# Mutating an antibody Fv against Pseudomonas syringae group lysozyme

Target lysozyme: MSTIKKGIDLSHFQGDIDFKKVFEAGIEYAFIKTTEGATVQDNKYTTYRTDARAVGIKTGAYHYFRALSSSPEAQRDNIVSTLTAAGFDASTEFFCNRCGARG

Starting VH and VL, each numbered sequentially: VH: QVQLVQSGGGVVQPRRSLRLSCAASGFDLELYHMHWVRQAPGKGLEWVAVITIFGTNAYYADSVKGRFTVSRDNSKNTLYLQMNSLRAEDTSVYYCARGNGGIVIDFNEEYHESTWGQGTLVTVSS VL: QPVLTQPPSASGSPGQRVTISCSGSSSSFAGVNVNWYQQLPGTAPKLLIYSDDERPSGVPDRFSGSKSGTSASLAISGLQSEDEAVYYCAATGDHDTADYVFGGGTKLTVL

Computed backbone of the complex, before any changes:
């Protein structure tokens, strides 16, 4: 018998989120945008991460890749510095590109 | 089984208001981004608005910003578009549509089918 | 606001292959997802292709999508009379903006 796992992809696009409602809807994972391209950090990452974890939702980080505006190396530097500053913990959290998308 | 049924259109004078309704069945409307798209007679599709999952943000095309408001009533599983200060150029068929971003319901699910309402004509004329 | 450009019309005979192009600026087009919609006369649009080249359940495999750095294409092989419709490309890709832009549409005539 398989268990259905539900996740949600988040960025500042969604605005203020009541994570108690997200948890009550059966969502177990939140994949939160941290960075985009070489220079952008999502201004909701820290807030969403804190609030999701407070209700027991497992968190991950994702990066939105910009193929034409900067090198992959510069984008990786943005990811690493942002995750380091936020205290990202790879033992309890996930990282992915385009988390939550199938297509 | 997944369905969007629209109502609320009609003929209205300039500077008046209308509210369009879009009732969802077969899915929980709150778990999806929901869009409004319009099509003027003989013209192409124009995006109008989106309300995000759980309804905390809404975004609008510049042509309607400040005049239109998207909202939803989760208890009725219904999406609304409040259109104020209507102009002749707002004359269009209005469609509601379910977005395909934001929520991954089940990693084993099929990709979502196209889900649009049937369209509601709004005619703004004197 | 970005602009997606499509030819206004296309035509083909039954059984032929037709392609419909969709172009935008190279900086605004890379890194976005392109969808294709079919609109039969008098009906709501129907999602035909999502995420550049994926087909929803129920869409025949004679419809295919592709994207290169500056353009996207919809290909229809084995053209049938019921394929006569208007086809729209659409782009969504920037989580920081709410813009969802449609091309101008291509009217496909089956001769």
């Amino acid at each position: 018998m398989s268990t259905i796992k539900k996740g949600i992809d988040l960025s500042h696009f969604q605005g203020d989120i009541d994570f108690k409602k997200v948890f009550e809807a059966g969502i177990e994972y939140a994949f939160i945008k941290t960075t985009e391209g070489a220079t952008v950090q999502d201004n909701k990452y820290t807030t969403y991460r804190t609030d999701a974890r407070a209700v027991g939702i497992k968190t991950g980080a994702y990066h939105y890749f910009r193929a034409l505006s900067s090198s992959p190396e510069a984008q990786r530097d943005n990811i690493v510095s942002t995750l380091t500053a936020a205290g990202f913990d790879a033992s309890t959290e996930f990282f992915c590109n385009r988390c939550g998308a199938r297509g | 089984q997944v369905q969007l049924v629209q109502s609320g259109g009609g003929v209205v004078q300039p500077r008046r208001s209308l509210r369009l309704s879009c009732a969802a069945s077969g899915f929980d409307l709150e778990l999806y981004h929901m869009h409004w798209v319009r099509q003027a007679p003989g013209k192409g599709l124009e995006w109008v608005a989106v309300i995000t999952i759980f309804g905390t943000n809404a975004y609008y095309a510049d042509s309607v910003k400040g005049r239109f408001t998207v909202s939803r009533d989760n208890s009725k599983n219904t999406l609304y578009l409040q259109m104020n200060s209507l102009r002749a150029e707002d004359t269009s068929v209005y469609y509601c549509a379910r977005g395909n971003g934001g929520i991954v319901i089940d990693f084993n699910e099929e990709y979502h089918e196209s889900t649009w309402g049937q369209g509601t004509l709004v005619t703004v004329s004197s | 606001q970005p602009v997606l450009t499509q030819p206004p019309s296309a035509s083909g005979s039954p059984g032929q292959r037709v392609t419909i192009s969709c172009s935008g600026s190279s900086s605004s087009f890379a890194g976005v997802n392109v969808n294709w919609y079919q609109q039969l006369p008098g009906t709501a649009p129907k999602l035909l292709i999502y995420s550049d080249d994926e087909r929803p359940s129920g869409v025949p495999d004679r419809f295919s999508g592709s994207k290169s750095g500056t353009s996207a294409s919809l290909a229809i092989s084995g053209l049938q009379s019921e394929d006569e419709a208007v086809y729209y490309c659409a782009a969504t890709g920037d989580h920081d903006t709410a813009d969802y832009v449609f091309g101008g549409g291509t009217k496909l005539t089956v001769l």

All structures and binding effects here are computed rather than measured, and may be mistaken.

## VH threonine 52 to leucine, glycine 55 to serine, isoleucine 105 to tyrosine, phenylalanine 107 to aspartate

How do these CDR-H2 and CDR-H3 mutations fare?

Result: The variant ranks higher and becomes the template for further mutations. VH Leu52 still meets target Phe13 and Gln14, while VH Ser55 adds a hydrogen bond to the latter's backbone. VH Tyr105 and Asp107, like their predecessors, only graze the target. The binder shifts, and no single mutation can be credited.

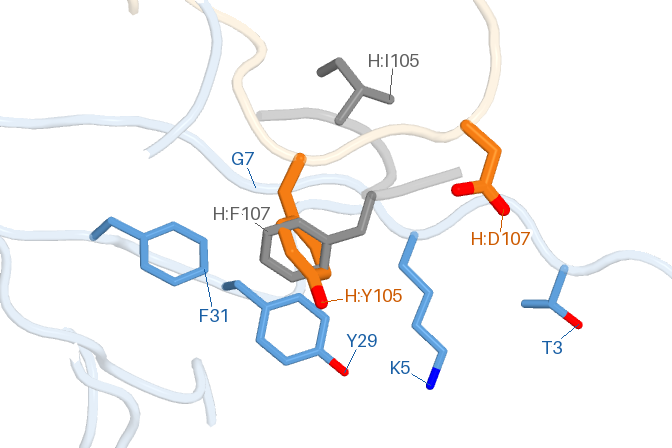
VH isoleucine 105 to tyrosine and phenylalanine 107 to aspartate (old gray, overlaid on the new pose; new orange) near target Lys5 and Tyr29 (blue). Here and below, any dashes link polar atoms that lie close in one sampled model; the discussion ignores those that don't recur across predictions.

## VH leucine 31 to isoleucine, phenylalanine 54 to tyrosine, tyrosine 105 to leucine

What follows from changing all three VH loops?

Result: Affinity is expected to fall. VH Ile31 stays peripheral, and VH Leu105 gains contacts with target Lys5, Tyr29 and Phe31. VH Tyr54 occupies the same nonpolar target patch (Ile8, Val22, Ala25, Ile27), where burying a hydroxyl may be costly.

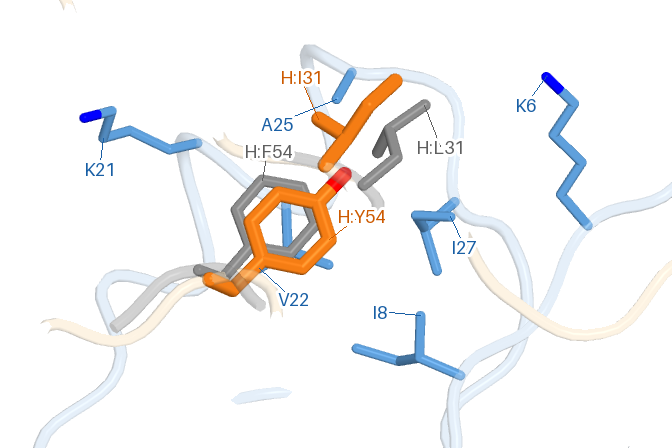
VH phenylalanine 54 to tyrosine and leucine 31 to isoleucine, with target Ile8, Val22 and Ala25.

## VH aspartate 106 to tyrosine; VL tyrosine 50 to leucine, histidine 95 to arginine

What if both CDR3 loops and the framework change?

Result: The set is predicted to be neutral and is not kept. VH Tyr106 trades target Ile4 for Lys5, Tyr29 and Phe31, while VL Arg95 loses hydrogen bonds to target Glu36 and Arg66. These effects may cancel. VL position 50 remains out of contact.

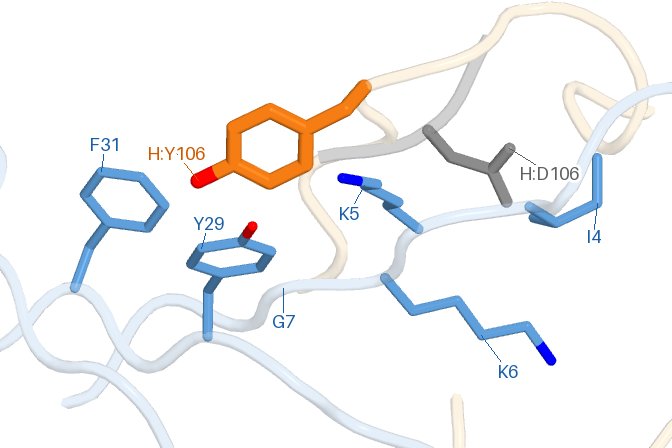
VH aspartate 106 to tyrosine, with target Lys5, Tyr29 and Phe31.

## VH tyrosine 59 to phenylalanine

What does removing a CDR-H2 hydroxyl do?

Result: It is expected to enhance affinity and joins the template. The ring still rests against target Phe13 but no longer hydrogen-bonds to its backbone, suggesting that packing matters more here. CDR-H3 also gains contacts with target Lys5, Lys6 and Phe31.

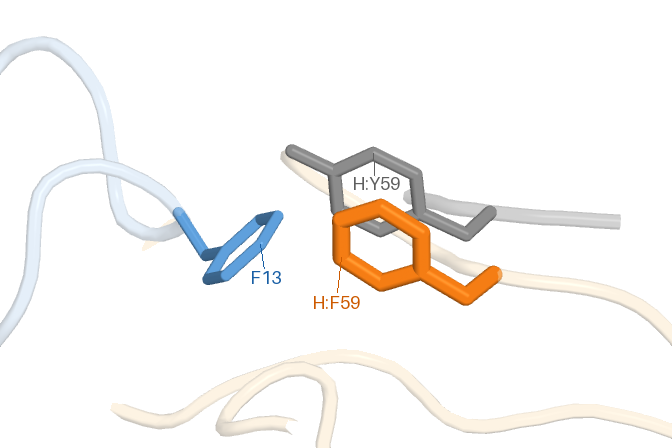
VH tyrosine 59 to phenylalanine, beside target Phe13.

## VH leucine 52 to glutamine

How does an amide fare in this CDR-H2 position?

Result: The variant ranks far lower. VH Gln52 hydrogen-bonds to target Gln14 but gives up leucine's packing against target Phe13. The polar bond apparently cannot replace that hydrophobic contact.

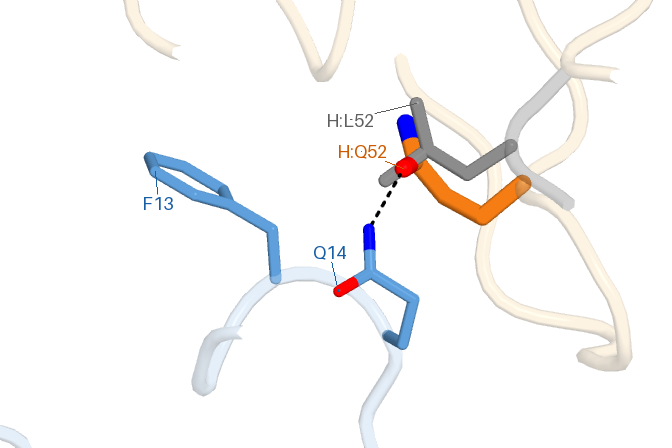
VH leucine 52 to glutamine, with target Phe13 and Gln14.

## VH phenylalanine 54 to glutamate, valine 104 to threonine; VL serine 51 to asparagine, threonine 97 to serine

What comes of polar replacements in four loops?

Result: They are predicted to be strongly deleterious, and no reliable complex emerges. In the template, VH Phe54 covers the nonpolar patch and VH Val104 lies against target Ile8 and Phe31, so polarity probably suits neither site.

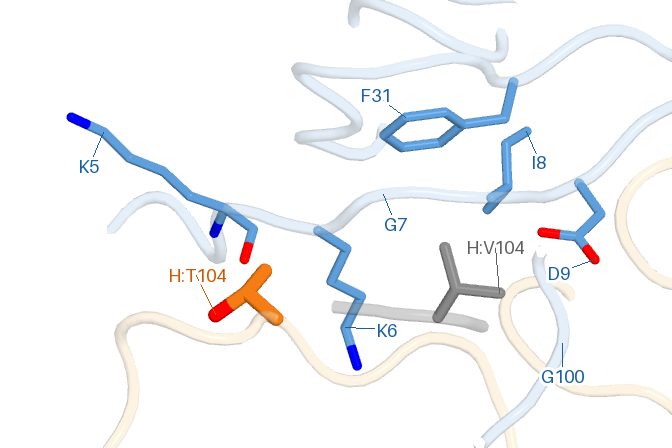
VH valine 104 to threonine, overlaid on the template's pose near target Ile8 and Phe31.

## VH isoleucine 53 to phenylalanine, tyrosine 105 to tryptophan; VL aspartate 53 to glutamate

How do three larger side chains compare?

Result: They rank lower. VH Phe53 reaches target Leu10, but VH Trp105 loses a backbone hydrogen bond to target Gly7, and neighboring VH Val104 loses packing. Extra bulk may disturb CDR-H3 along the target strand. VL position 53 stays uninvolved.

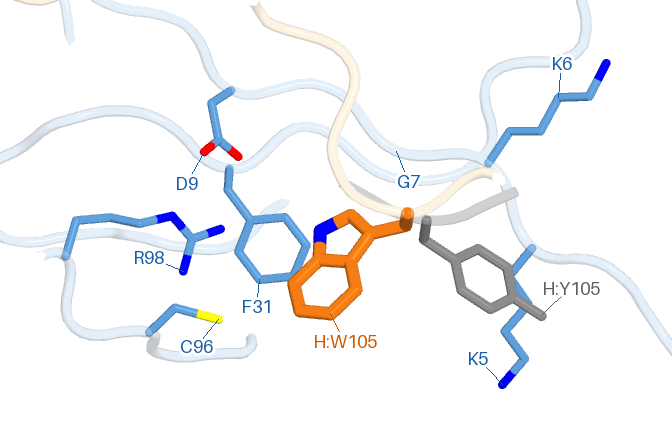
VH tyrosine 105 to tryptophan, with target Gly7 and Phe31.

## VL serine 51 to tryptophan

What does a large ring do in CDR-L2?

Result: The ranking hardly moves, and the template stands. Serine brushes target Ala101 and tryptophan brushes target Arg98, so neither seems to bury much surface.

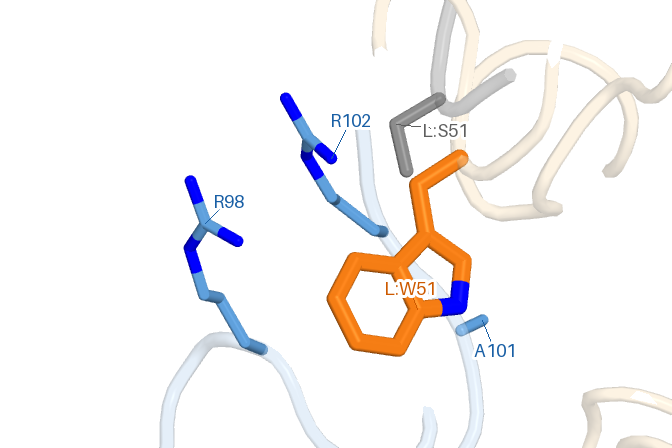
VL serine 51 to tryptophan, with target Arg98 and Ala101.

## VH leucine 52 to arginine, phenylalanine 59 to asparagine, aspartate 107 to valine; VL glycine 31 to threonine

How do these CDR-H2, CDR-H3 and CDR-L1 mutations combine?

Result: They are expected to reduce affinity sharply, and the binder cannot be placed with confidence. Removing two hydrophobic partners of target Phe13, VH Leu52 and Phe59, is a plausible cause.

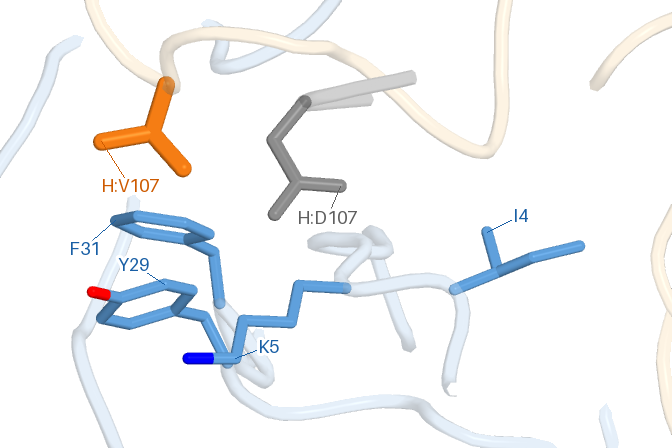
VH aspartate 107 to valine, overlaid on the template's pose near target Ile4 and Lys5.

## VL aspartate 96 to leucine

What happens when this CDR-L3 residue loses its charge?

Result: The mutation is predicted to be deleterious. Leucine still touches target Phe13 but cannot make aspartate's salt bridge to target Lys33 or hydrogen bond to target Tyr62. This site appears to prefer a carboxylate.

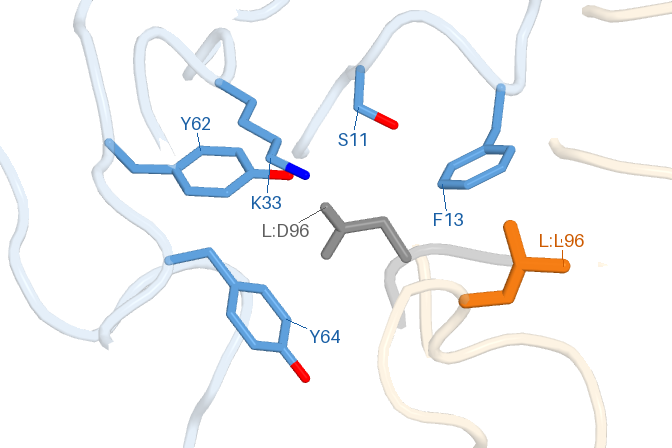
VL aspartate 96 to leucine, with target Phe13, Lys33 and Tyr62.

## VH phenylalanine 59 to aspartate, valine 104 to serine; VL aspartate 94 to glutamate

What about smaller VH residues with a longer CDR-L3 acid?

Result: This variant ranks far lower. VH Asp59 loses target Phe13, while VH Ser104 keeps its backbone bond to target Gly7 but none of valine's packing. VL Glu94 loses a hydrogen bond to target Tyr64, and the binder shifts. Reduced hydrophobic burial probably contributes.

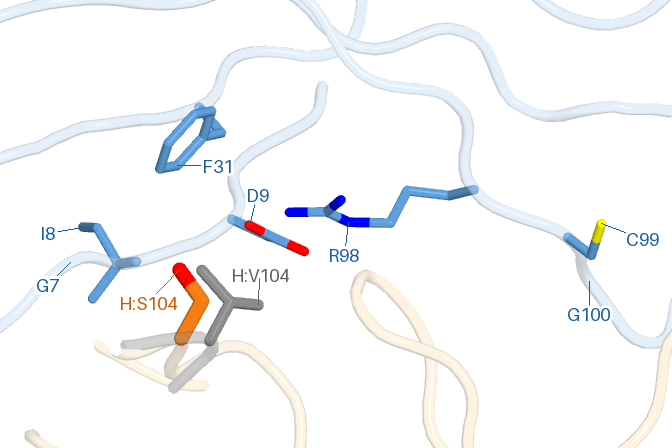
VH valine 104 to serine, with target Gly7, Ile8 and Phe31.

## VH asparagine 57 to proline, valine 104 to alanine, tyrosine 105 to arginine; VL aspartate 53 to glutamate

Where does this CDR-H2, CDR-H3 and CDR-L2 variant rank?

Result: It ranks far lower, with no dependable binding geometry. Proline lacks the amide of VH Asn57, which bonds to target Phe13's backbone, and alanine offers less packing surface than VH Val104. Either loss could matter.

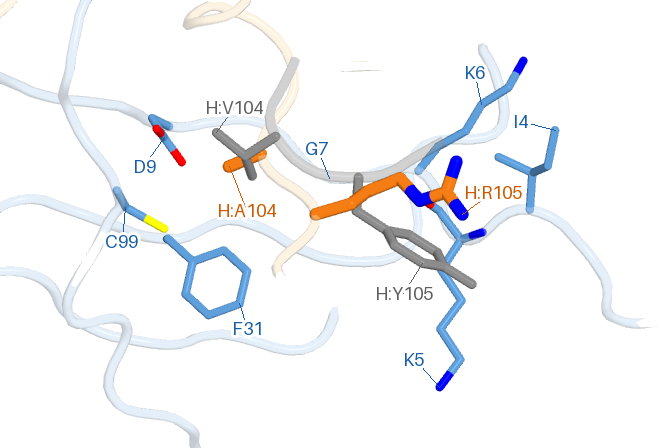
VH tyrosine 105 to arginine and valine 104 to alanine, with target Lys6, Gly7 and Phe31.

## VH leucine 52 to histidine, aspartate 106 to tryptophan; VL aspartate 94 to glutamate, aspartate 96 to histidine

What if three CDR3 aspartates change alongside CDR-H2?

Result: A large drop in affinity is expected. VH His52 retains target Phe13, but salt bridges vanish from VH position 106 to target Lys6 and from VL position 96 to target Lys33. VL Glu94 loses contact as the binder shifts. The new rings' packing apparently cannot compensate.

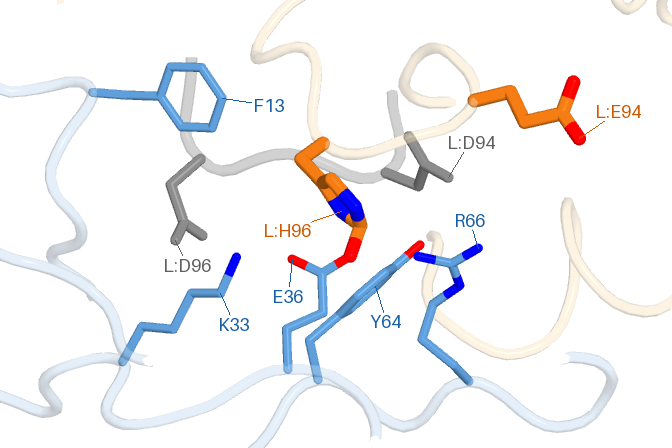
VL aspartate 96 to histidine and aspartate 94 to glutamate near target Lys33 and Tyr64, with the template overlaid on the new pose.

## VH leucine 52 to phenylalanine

How does an aromatic residue compare in this CDR-H2 position?

Result: It is predicted to be strongly deleterious. The binder moves, VH Phe52 only skims target Phe13, and CDR-H3 loses packing. Since glutamine also ranks far lower, the site seems to select for shape as well as hydrophobicity.

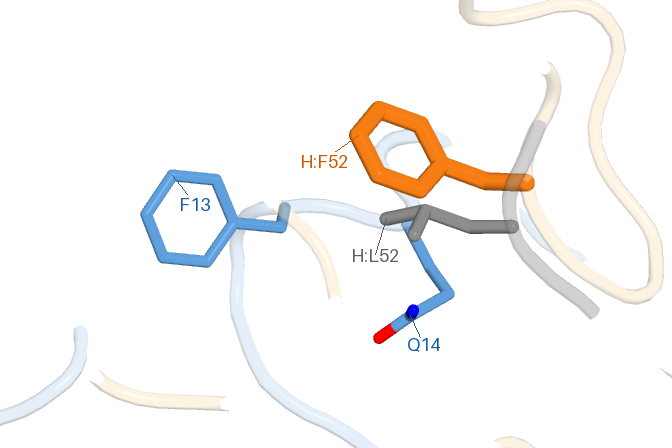
VH leucine 52 to phenylalanine, with target Phe13 and Gln14.

## VL valine 32 to arginine

What does a positive charge do in CDR-L1?

Result: It is predicted to be neutral, leaving the template unchanged. Valine has no stable contact, whereas arginine reaches target Ala101, seemingly too small a gain to matter.

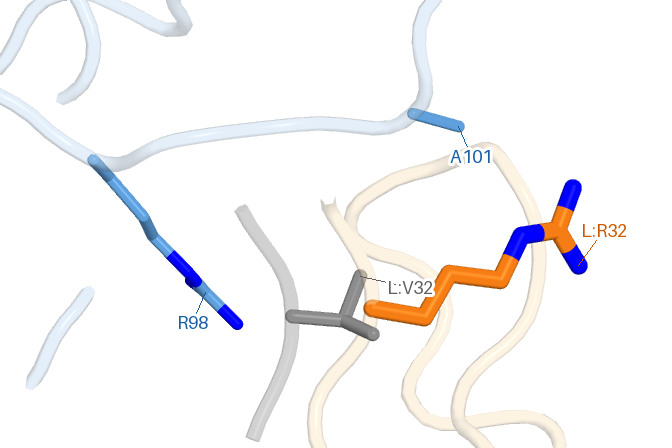
VL valine 32 to arginine, with target Arg98 and Ala101.

## VH isoleucine 53 to asparagine; VL glycine 31 to aspartate, alanine 98 to proline

How do these CDR-H2, CDR-L1 and CDR-L3 mutations fare?

Result: They are predicted to be strongly beneficial and are kept. The binder shifts, and three largely idle positions engage. VH Asn53 hydrogen-bonds to target Gln14, and VL Pro98 sets its nonpolar ring against target Phe13. VL Asp31 forms a salt bridge with target Arg66 and hydrogen bonds with target Tyr64 and Ala67. Each could help, but their contributions cannot be separated.

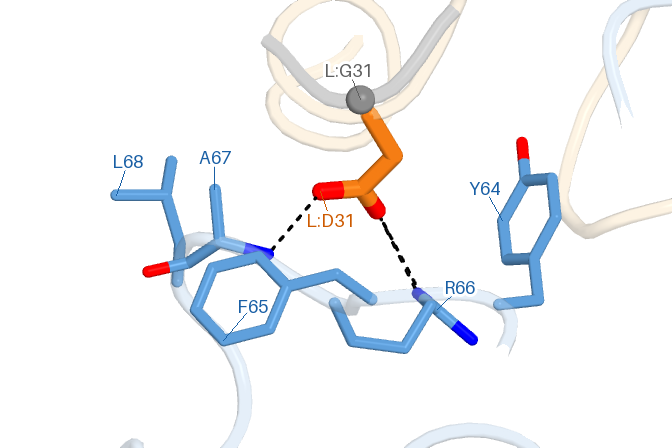
VL glycine 31 to aspartate near target Tyr64, Arg66 and Ala67, with the previous template overlaid on the new pose.

## What the predictions favor

The best design, ranking far above the start: VH: QVQLVQSGGGVVQPRRSLRLSCAASGFDLELYHMHWVRQAPGKGLEWVAVILNFSTNAFYADSVKGRFTVSRDNSKNTLYLQMNSLRAEDTSVYYCARGNGGIVYDDNEEYHESTWGQGTLVTVSS VL: QPVLTQPPSASGSPGQRVTISCSGSSSSFADVNVNWYQQLPGTAPKLLIYSDDERPSGVPDRFSGSKSGTSASLAISGLQSEDEAVYYCAATGDHDTPDYVFGGGTKLTVL

It carries VH Leu52, Asn53, Ser55, Phe59, Tyr105 and Asp107, with VL Asp31 and Pro98.

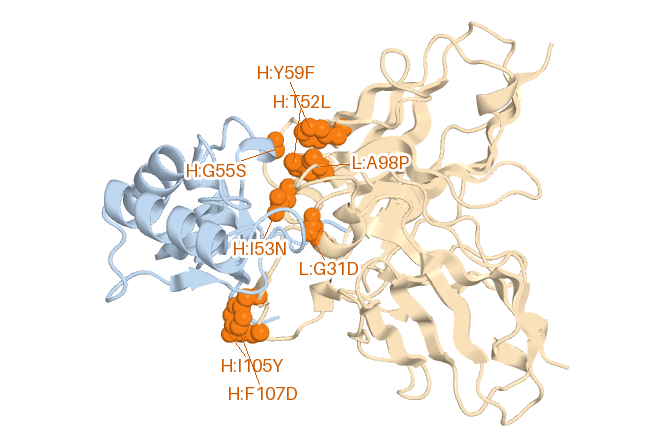
The final complex, with the target pale blue, the binder pale orange and mutated side chains as orange spheres.

The predictions favor fitted hydrophobic residues around target Phe13, most clearly VH Leu52 and Phe59, and an acid at VL position 96 facing target Lys33. Evidence from combined mutations also supports VH Phe54 on the nonpolar patch, small polar residues at VH positions 53 and 55 beside target Gln14, and VL Asp31 opposite target Arg66. In CDR-H3, it favors backbone pairing with target Lys5, Gly7 and Asp9, reinforced by the packing of VH Val104.

The predictions argue against polarity or extra bulk at VH position 52, polar replacements at VH positions 54, 59 and 104, and loss of the VL Asp96 charge.